# Tuning a nanobody against a DUF2283 domain-containing protein

The standout residue at this site on the DUF2283 domain-containing protein is a strand glutamate, where arginines from the nanobody's CDR1 and CDR3 converge. All structures and binding outcomes here are computer predictions, not measurements.

Target sequence: MTITNSIEWEYDINGDSMFINEMEPYEYKESIEITDDIILDLDVNNKVVALEILDVSEVFGIEKKYIEQYLESIEADIITTDKLISIKALFTFSLDDESVPKVLDETTENDMGLLIPKTHLTTPAYAK

Starting nanobody: QVQLVEYGGGSVQAGGYLRLSCVASGSVFNIDRMGWYRQAPGKERELVASILSSGRTKYADSVKGRFTISRDNAKNTVYLQMNSLKPEDTAVYYCAAFVRGYGRTEYWGQGTQVTVSS

Here is the predicted structure of the unmutated complex.
């Protein structure tokens, strides 16, 4: 069963970090560090409710001053098995009037055997 | 509410060292990430180093190998050991804490001046 959540995002230029969270209020439980730069937040029901990206300008190869202005959409799929947690995310930027995709595709061990529902995160059509 | 207080700033000669500390108080239960940022006159604030509650660290390239961040979770305190200081490290150093809940809330200290003279 796939849970689909509408998300909002904020880029912090001082920290070079992006926080992406479900628009509906949730009760935070814990975080999973997928990589040094990618962190997932789970709610009390083990639902994925947020995604944080650190070192964003280096991760995407885009200067900090352009990130907030030109990011158009985010789509992410989080898929788990008893052994692995995977994230595949697509960030679409409008650079020089061209649509430029940036893909994150990372996997880590599911050491605790968490039962995380298959989740799709997406920016709404009209949202930033 | 989280309050952050920085300690340990001051003036040193190039090649010297300083150790900064930052103590968090208040509603400290959900602090996940703490870090040090700096802002020199006329420049934007930049990350120096950050550390998660797990102990994982990140460093700005300009300070790698010279600065070390560490954390005492029992005391809600983060430290920055600054070695081999350069005049380019002169800035106001700010402590930050990031609290998770619905969304992410950030808190900042008042800053402490670090001055490195040649």
């Amino acid at each position: 069963m796939t849970i689909t959540n509408s998300i909002e995002w904020e880029y912090d230029i001082n920290g070079d970090s992006m926080f992406i969270n479900e628009m509906e209020p949730y009760e935070y439980k814990e975080s999973i560090e997928i990589t040094d730069d990618i962190i997932l937040d789970l709610d009390v029901n083990n639902k994925v409710v947020a995604l944080e990206i650190l070192d964003v300008s280096e991760v995407f190869g885009i200067e900090k001053k352009y990130i907030e202005q030109y990011l158009e959409s985010i789509e992410a799929d989080i898929i788990t098995t008893d052994k692995l947690i995977s994230i595949k995310a697509l960030f679409t930027f409008s650079l020089d009037d061209e649509s430029v995709p940036k893909v994150l595709d990372e996997t880590t061990e599911n050491d605790m055997g968490l039962l995380i529902p298959k989740t799709h995160l997406t920016t709404p059509a009209y949202a930033k | 509410q989280v309050q952050l207080v920085e300690y340990g700033g001051g003036s040193v000669q190039a090649g010297g060292y300083l150790r900064l500390s930052c103590v968090a108080s208040g509603s400290v239960f959900n602090i996940d990430r703490m870090g040090w940022y700096r802002q020199a006159p006329g420049k934007e604030r930049e990350l120096v180093a950050s550390i998660l509650s797990s102990g994982r660290t990140k460093y700005a390239d300009s300070v790698k190998g010279r600065f070390t961040i560490s954390r005492d979770n029992a005391k809600n305190t983060v430290y920055l050991q600054m070695n081999s200081l350069k005049p380019e490290d002169t800035a106001v150093y700010y402590c930050a804490a990031f609290v998770r809940g619905y969304g992410r809330t950030e808190y900042w200290g008042q800053g402490t001046q670090v001055t490195v003279s040649s």

Numbering runs sequentially along each chain, without an antibody scheme, and residues belong to the nanobody unless I assign them to the target.

That glutamate is target E52, which forms salt bridges with R33, R100 and R104. Nearby, CDR2 faces the acidic target residues E33, D36, D37 and D55, while CDR3 reaches the target's aromatic F19, Y26 and Y28. Each variant is built on, and compared with, the best design so far, which I call the baseline.

## 1. D32N

Replacing D32 with asparagine in CDR1 improves predicted binding. The aspartate has no stable partner, whereas the amide hydrogen-bonds to target S31. L52 also gains contact with target I39, and R100 with target F19. Removing a negative charge beside an acidic surface plausibly helps too. D32N joins the baseline.

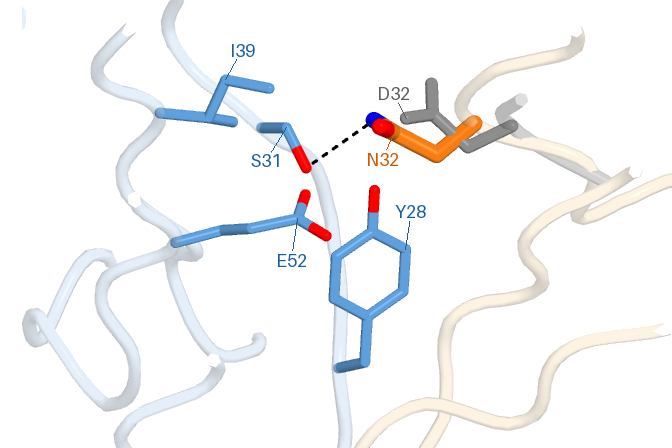
D32N, with the old side chain gray, the new one orange, and target Y28, S31, I39 and E52 blue. Here and below, any dashes link polar atoms that lie close in one sampled model; only those that persist from model to model count as bonds in the text.

## 2. V28T and T57A

With V28T in CDR1 and T57A in CDR2, predicted binding is essentially unchanged. Neither side chain at position 28 engages the target, and alanine gives up only a glancing contact with target D36. In the framework, L47 gains a backbone hydrogen bond to target N14 as R45 and W108 lose touch with it, perhaps an even trade. The baseline stays.

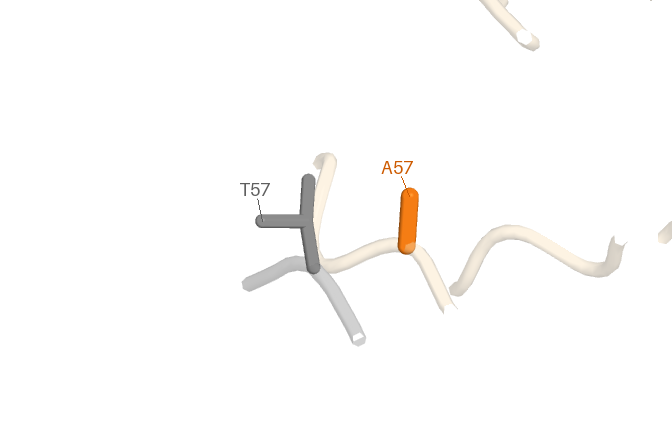
T57A, with no target residue near enough to draw.

## 3. S54H and K58R

The CDR2 pair S54H and K58R ranks far worse. S54 hydrogen-bonds to target E33, but histidine only grazes target S31, and N32 loses its bond to that serine. Arginine at 58 preserves the salt bridges to target D37 and D55 and adds a bond to the backbone of target D36. That makes histidine the likelier culprit, although the replacements are not separated. Both are dropped.

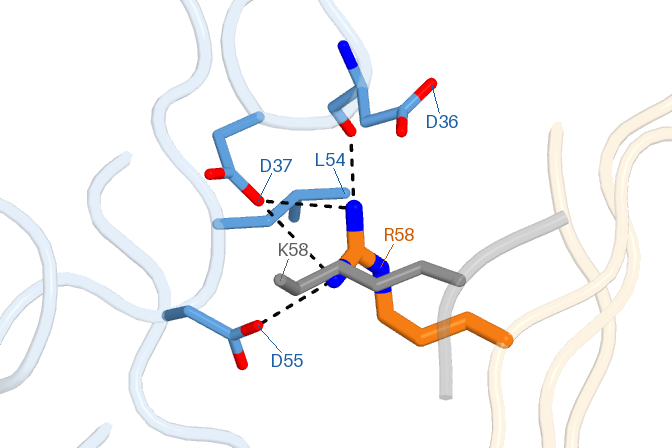
K58R beside target D36, D37, L54 and D55.

## 4. V28T and R56S

Combining V28T with R56S in CDR2 is expected to help. R56 forms salt bridges with target E33 and D36, while serine simply hydrogen-bonds to the latter. Position 28 still has no steady contact.

V28T and the same framework rearrangement appear in variant 2 without benefit, so R56S probably drives the gain. A short hydroxyl side chain may cost less to order and desolvate than arginine. Both replacements are carried forward.

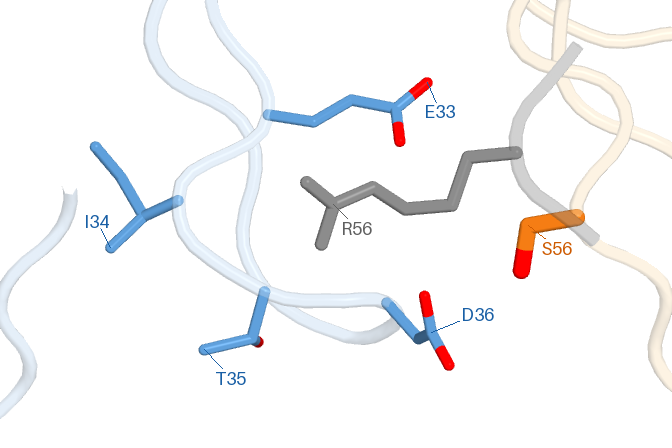
R56S alongside target E33, I34, T35 and D36.

## 5. F29S and F98Y

The predicted effect of F29S in CDR1 with F98Y in CDR3 is positive. Neither phenylalanine holds a target contact, nor does the new serine. The tyrosine just reaches target D12, and framework Y37 settles against target N14. These small changes do not clearly explain the gain or show which replacement earns it. Both enter the baseline.

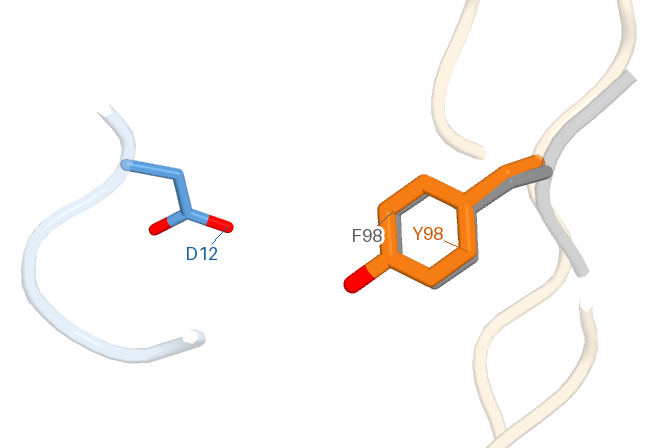
F98Y near target D12.

## 6. K58N and R104F

K58N in CDR2 plus R104F in CDR3 sharply reduces predicted binding. In the baseline, K58 pairs with target D37 and D55, while R104 pairs with target E10 and E52 and hydrogen-bonds to target S17. The variant cannot be placed reliably, so its contacts are unknown. Losing positive charge at two separate acidic patches is a reasonable explanation. Neither replacement is kept.

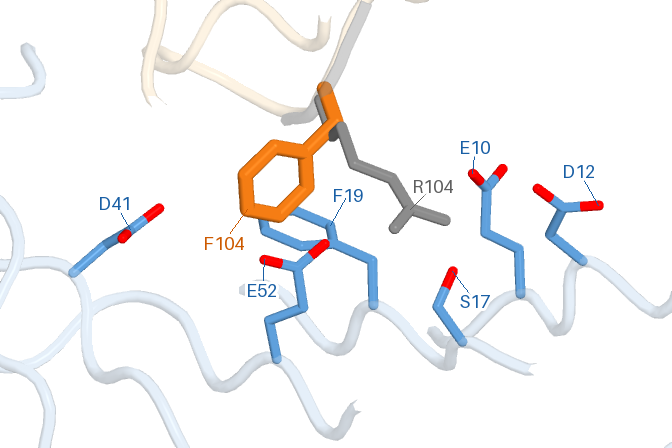
R104F overlaid on the earlier design's pose, with target E10, D12, S17, F19, D41 and E52.

## 7. Y102F

Y102F in CDR3 ranks about level with the baseline. Both rings lie along the target loop from M23 to Y26, but phenylalanine loses the hydrogen bond to the backbone of target M23. The ring's packing therefore seems to matter more than the hydroxyl. Tyrosine stays.

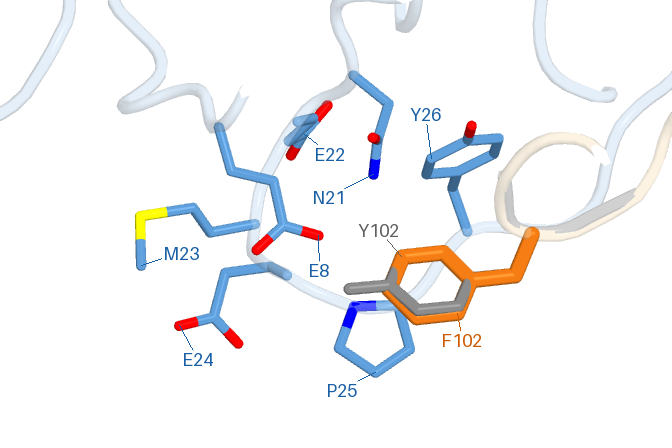
Y102F against target M23, E24, P25 and Y26.

## 8. N32H and L52A

Together, N32H in CDR1 and L52A in CDR2 are expected to hurt badly. Leucine rests against target E33 and I39. In the variant's shifted pose, histidine takes over those partners and alanine meets target D36. R33 also trades its salt bridge with target E52 for one with target D55. New hydrogen bonds form, but apparently cannot compensate for the lost arrangement. The baseline stands.

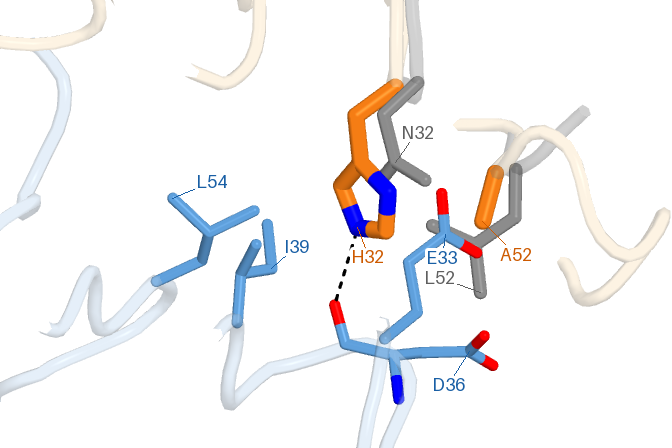
N32H and L52A, with the old binder overlaid on the new pose, near target E33, D36, I39 and L54.

## 9. N32G and R100S

Predicted binding is reduced by N32G with R100S. Position 32 makes only marginal contact before or after. R100 in CDR3, however, bridges target D41 and E52 and lies against target F19 and Y28. Serine hydrogen-bonds to target Y26 and D41 and still meets target Y28, but the salt bridges vanish and the pose moves. Lost charge and reach probably contribute, and the pair is discarded.

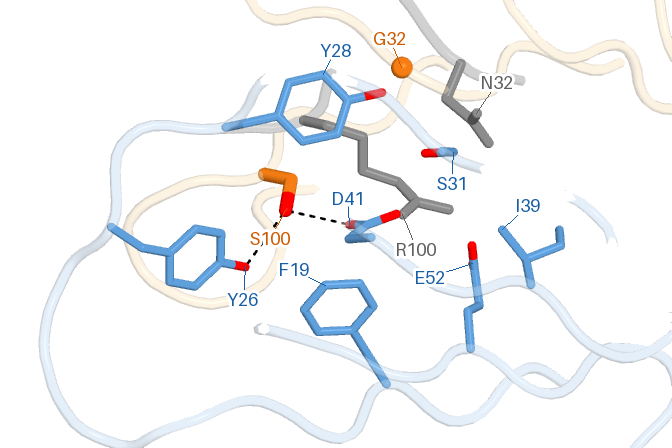
R100S and N32G among target F19, Y26, Y28, S31, D41 and E52.

## 10. S54R and K58M

S54R with K58M has a strongly negative predicted effect. Arginine at 54 touches target E33 without reproducing serine's hydrogen bond. Methionine preserves lysine's packing against target L54 and D55 but cannot form its salt bridges. Either loss could matter, and moving the positive charge along CDR2 appears to be no substitute. S54 and K58 remain.

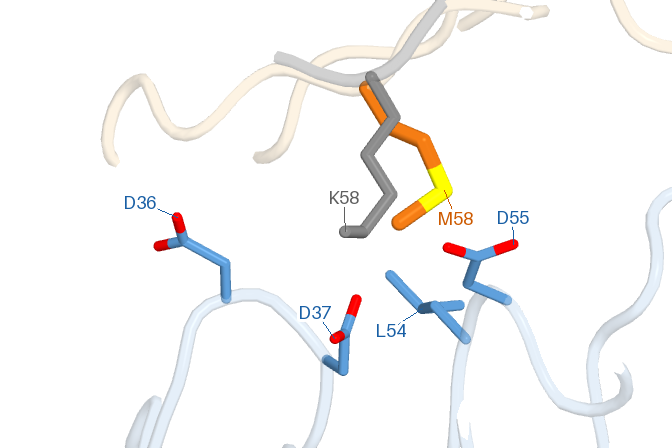
K58M facing target D36, D37, L54 and D55.

## 11. G103V

On its own, G103V in CDR3 ranks far worse. The glycine backbone hydrogen-bonds to target Y26, whereas valine merely brushes target F19. Neighbouring Y102 picks up a backbone bond to target Y26 but loses its packing against target M23 and E24. A branched side chain likely distorts a loop shape that glycine permits, so glycine is retained.

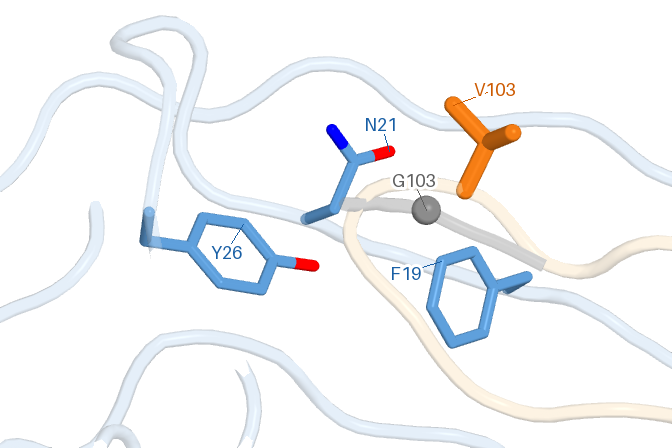
G103V near target F19, N21 and Y26.

## 12. G101N and R104G

The CDR3 replacements G101N and R104G are expected to hurt. Position 101 skims target Y26 and Y28 either way. Glycine at 104 loses the salt bridges to target E10 and E52, the bond to target S17 and most of the contact with target F19. That looks like the main cost, though asparagine could also strain the loop. Neither is adopted.

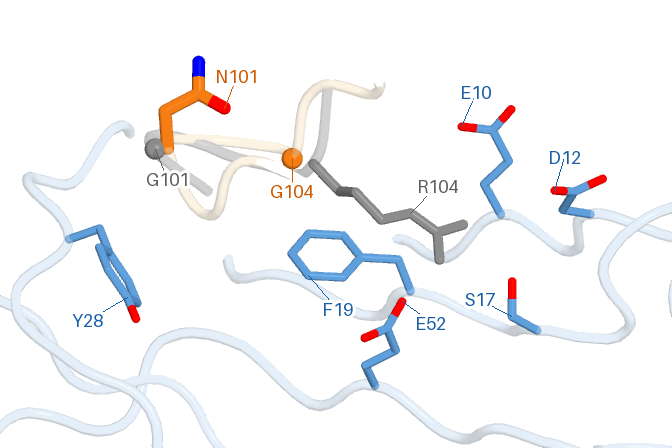
R104G and G101N with target E10, S17, F19, Y28 and E52.

## 13. L52I and R100I

Predicted binding falls steeply with L52I and R100I. I52 gives up leucine's packing against target E33 and I39 and hardly reaches target D36. I100 makes only faint contacts where arginine paired with target D41 and E52. The nanobody repositions, and R33 leaves target E52 for target D37. As in variants 8 and 9, changing L52 or R100 accompanies a shift, suggesting that they help set the pose. The baseline holds.

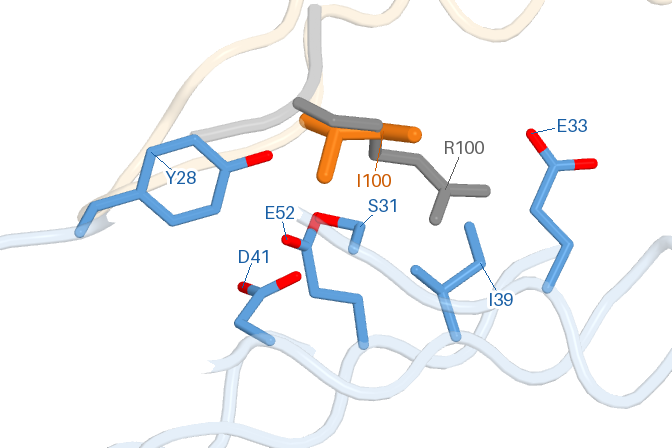
R100I, with the old binder superimposed on the new pose, among target Y28, S31, E33, I39, D41 and E52.

## 14. R104F

R104F alone ranks worse. Phenylalanine keeps the contact with target F19 but loses the polar bonds to target E10, S17 and E52, so aromatic packing seems insufficient here. The drop is smaller than in variant 6, which suggests that K58N adds damage there. R104 is kept.

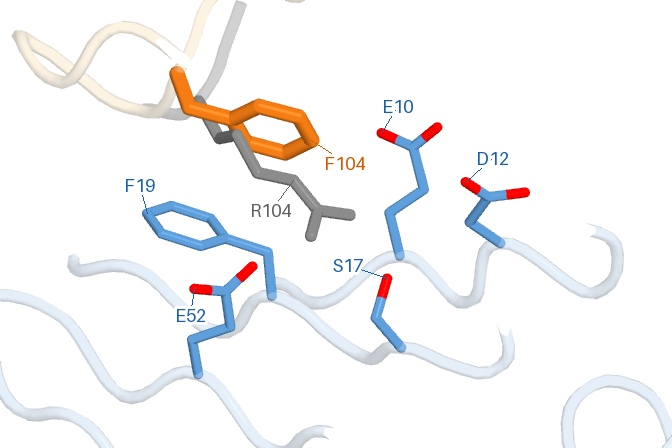
R104F beside target E10, D12, S17, F19 and E52.

## 15. R33H

The predicted effect of R33H in CDR1 is roughly neutral. Arginine forms a salt bridge with target E52 and leans on target L54, while histidine sits against the same glutamate and hydrogen-bonds to it. A hydrogen bond may suffice because R100 and R104 supply positive charge nearby. The baseline keeps arginine.

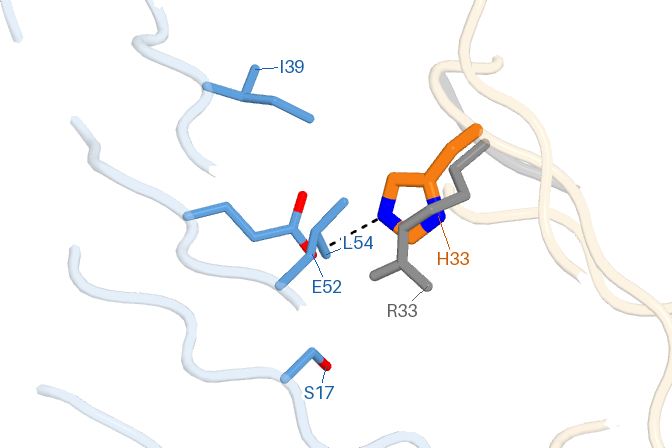
R33H near target S17, I39, E52 and L54.

## 16. R33Y and L52P

Pairing R33Y with L52P greatly reduces predicted binding. Neither new residue holds on to the target: position 33 loses target E52 and L54, and position 52 loses target E33 and I39. The bond from S54 to target E33 goes too. Proline may distort CDR2, and tyrosine may be too bulky where histidine fits, but their effects cannot be separated. Both are rejected.

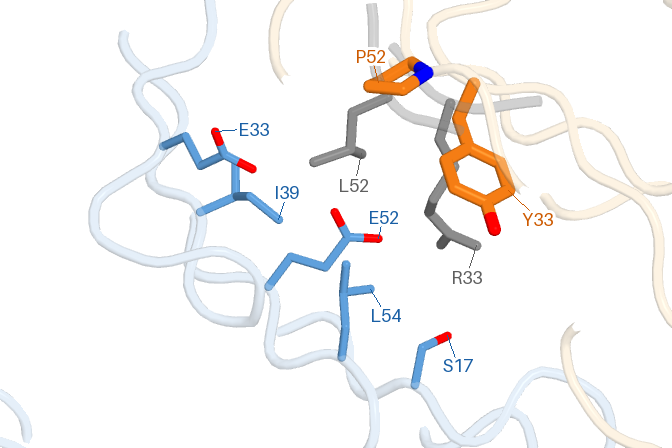
L52P and R33Y with target S17, E33, I39, E52 and L54.

## The resulting design and what the target wants

The best design is variant 5, carrying V28T, F29S, D32N, R56S and F98Y. Its predicted binding is far better than that of the starting nanobody, and its interface is modelled with confidence.

Final sequence: QVQLVEYGGGSVQAGGYLRLSCVASGSTSNINRMGWYRQAPGKERELVASILSSGSTKYADSVKGRFTISRDNAKNTVYLQMNSLKPEDTAVYYCAAYVRGYGRTEYWGQGTQVTVSS

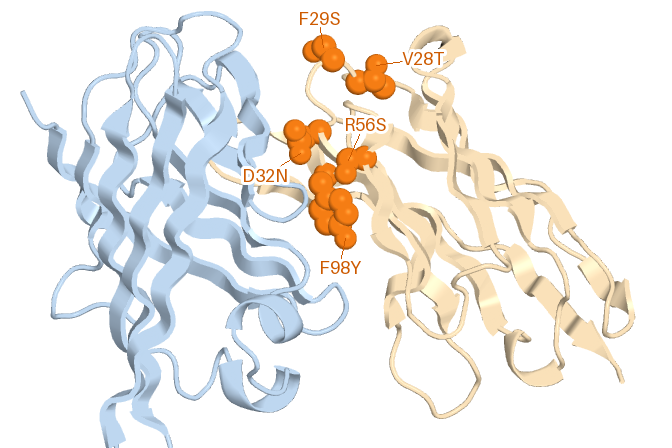
The final complex, with the target pale blue, the nanobody pale orange and side chains that differ from the start as orange spheres.

The predictions favor long, positive side chains at particular acidic patches: R100 at target D41 and E52, R104 at target E10 and E52, and K58 at target D37 and D55. They also favor leucine at 52 against target I39, a small hydrogen-bonding residue at 54 for target E33, and glycine at 103. Of these positions, only 103 and 104 are tested alone, so the others rest on paired replacements.

More charge is not always preferred. Neutral asparagine beats aspartate at 32, serine appears better than arginine at 56, and histidine can stand in at 33 while still bonding to target E52. Position 102 accepts tyrosine or phenylalanine against the target loop around P25.

The changes to avoid, by these predictions, are removing the charge at 58, 100 or 104, adding bulk at 54 or 103, and reshaping the leucine at 52.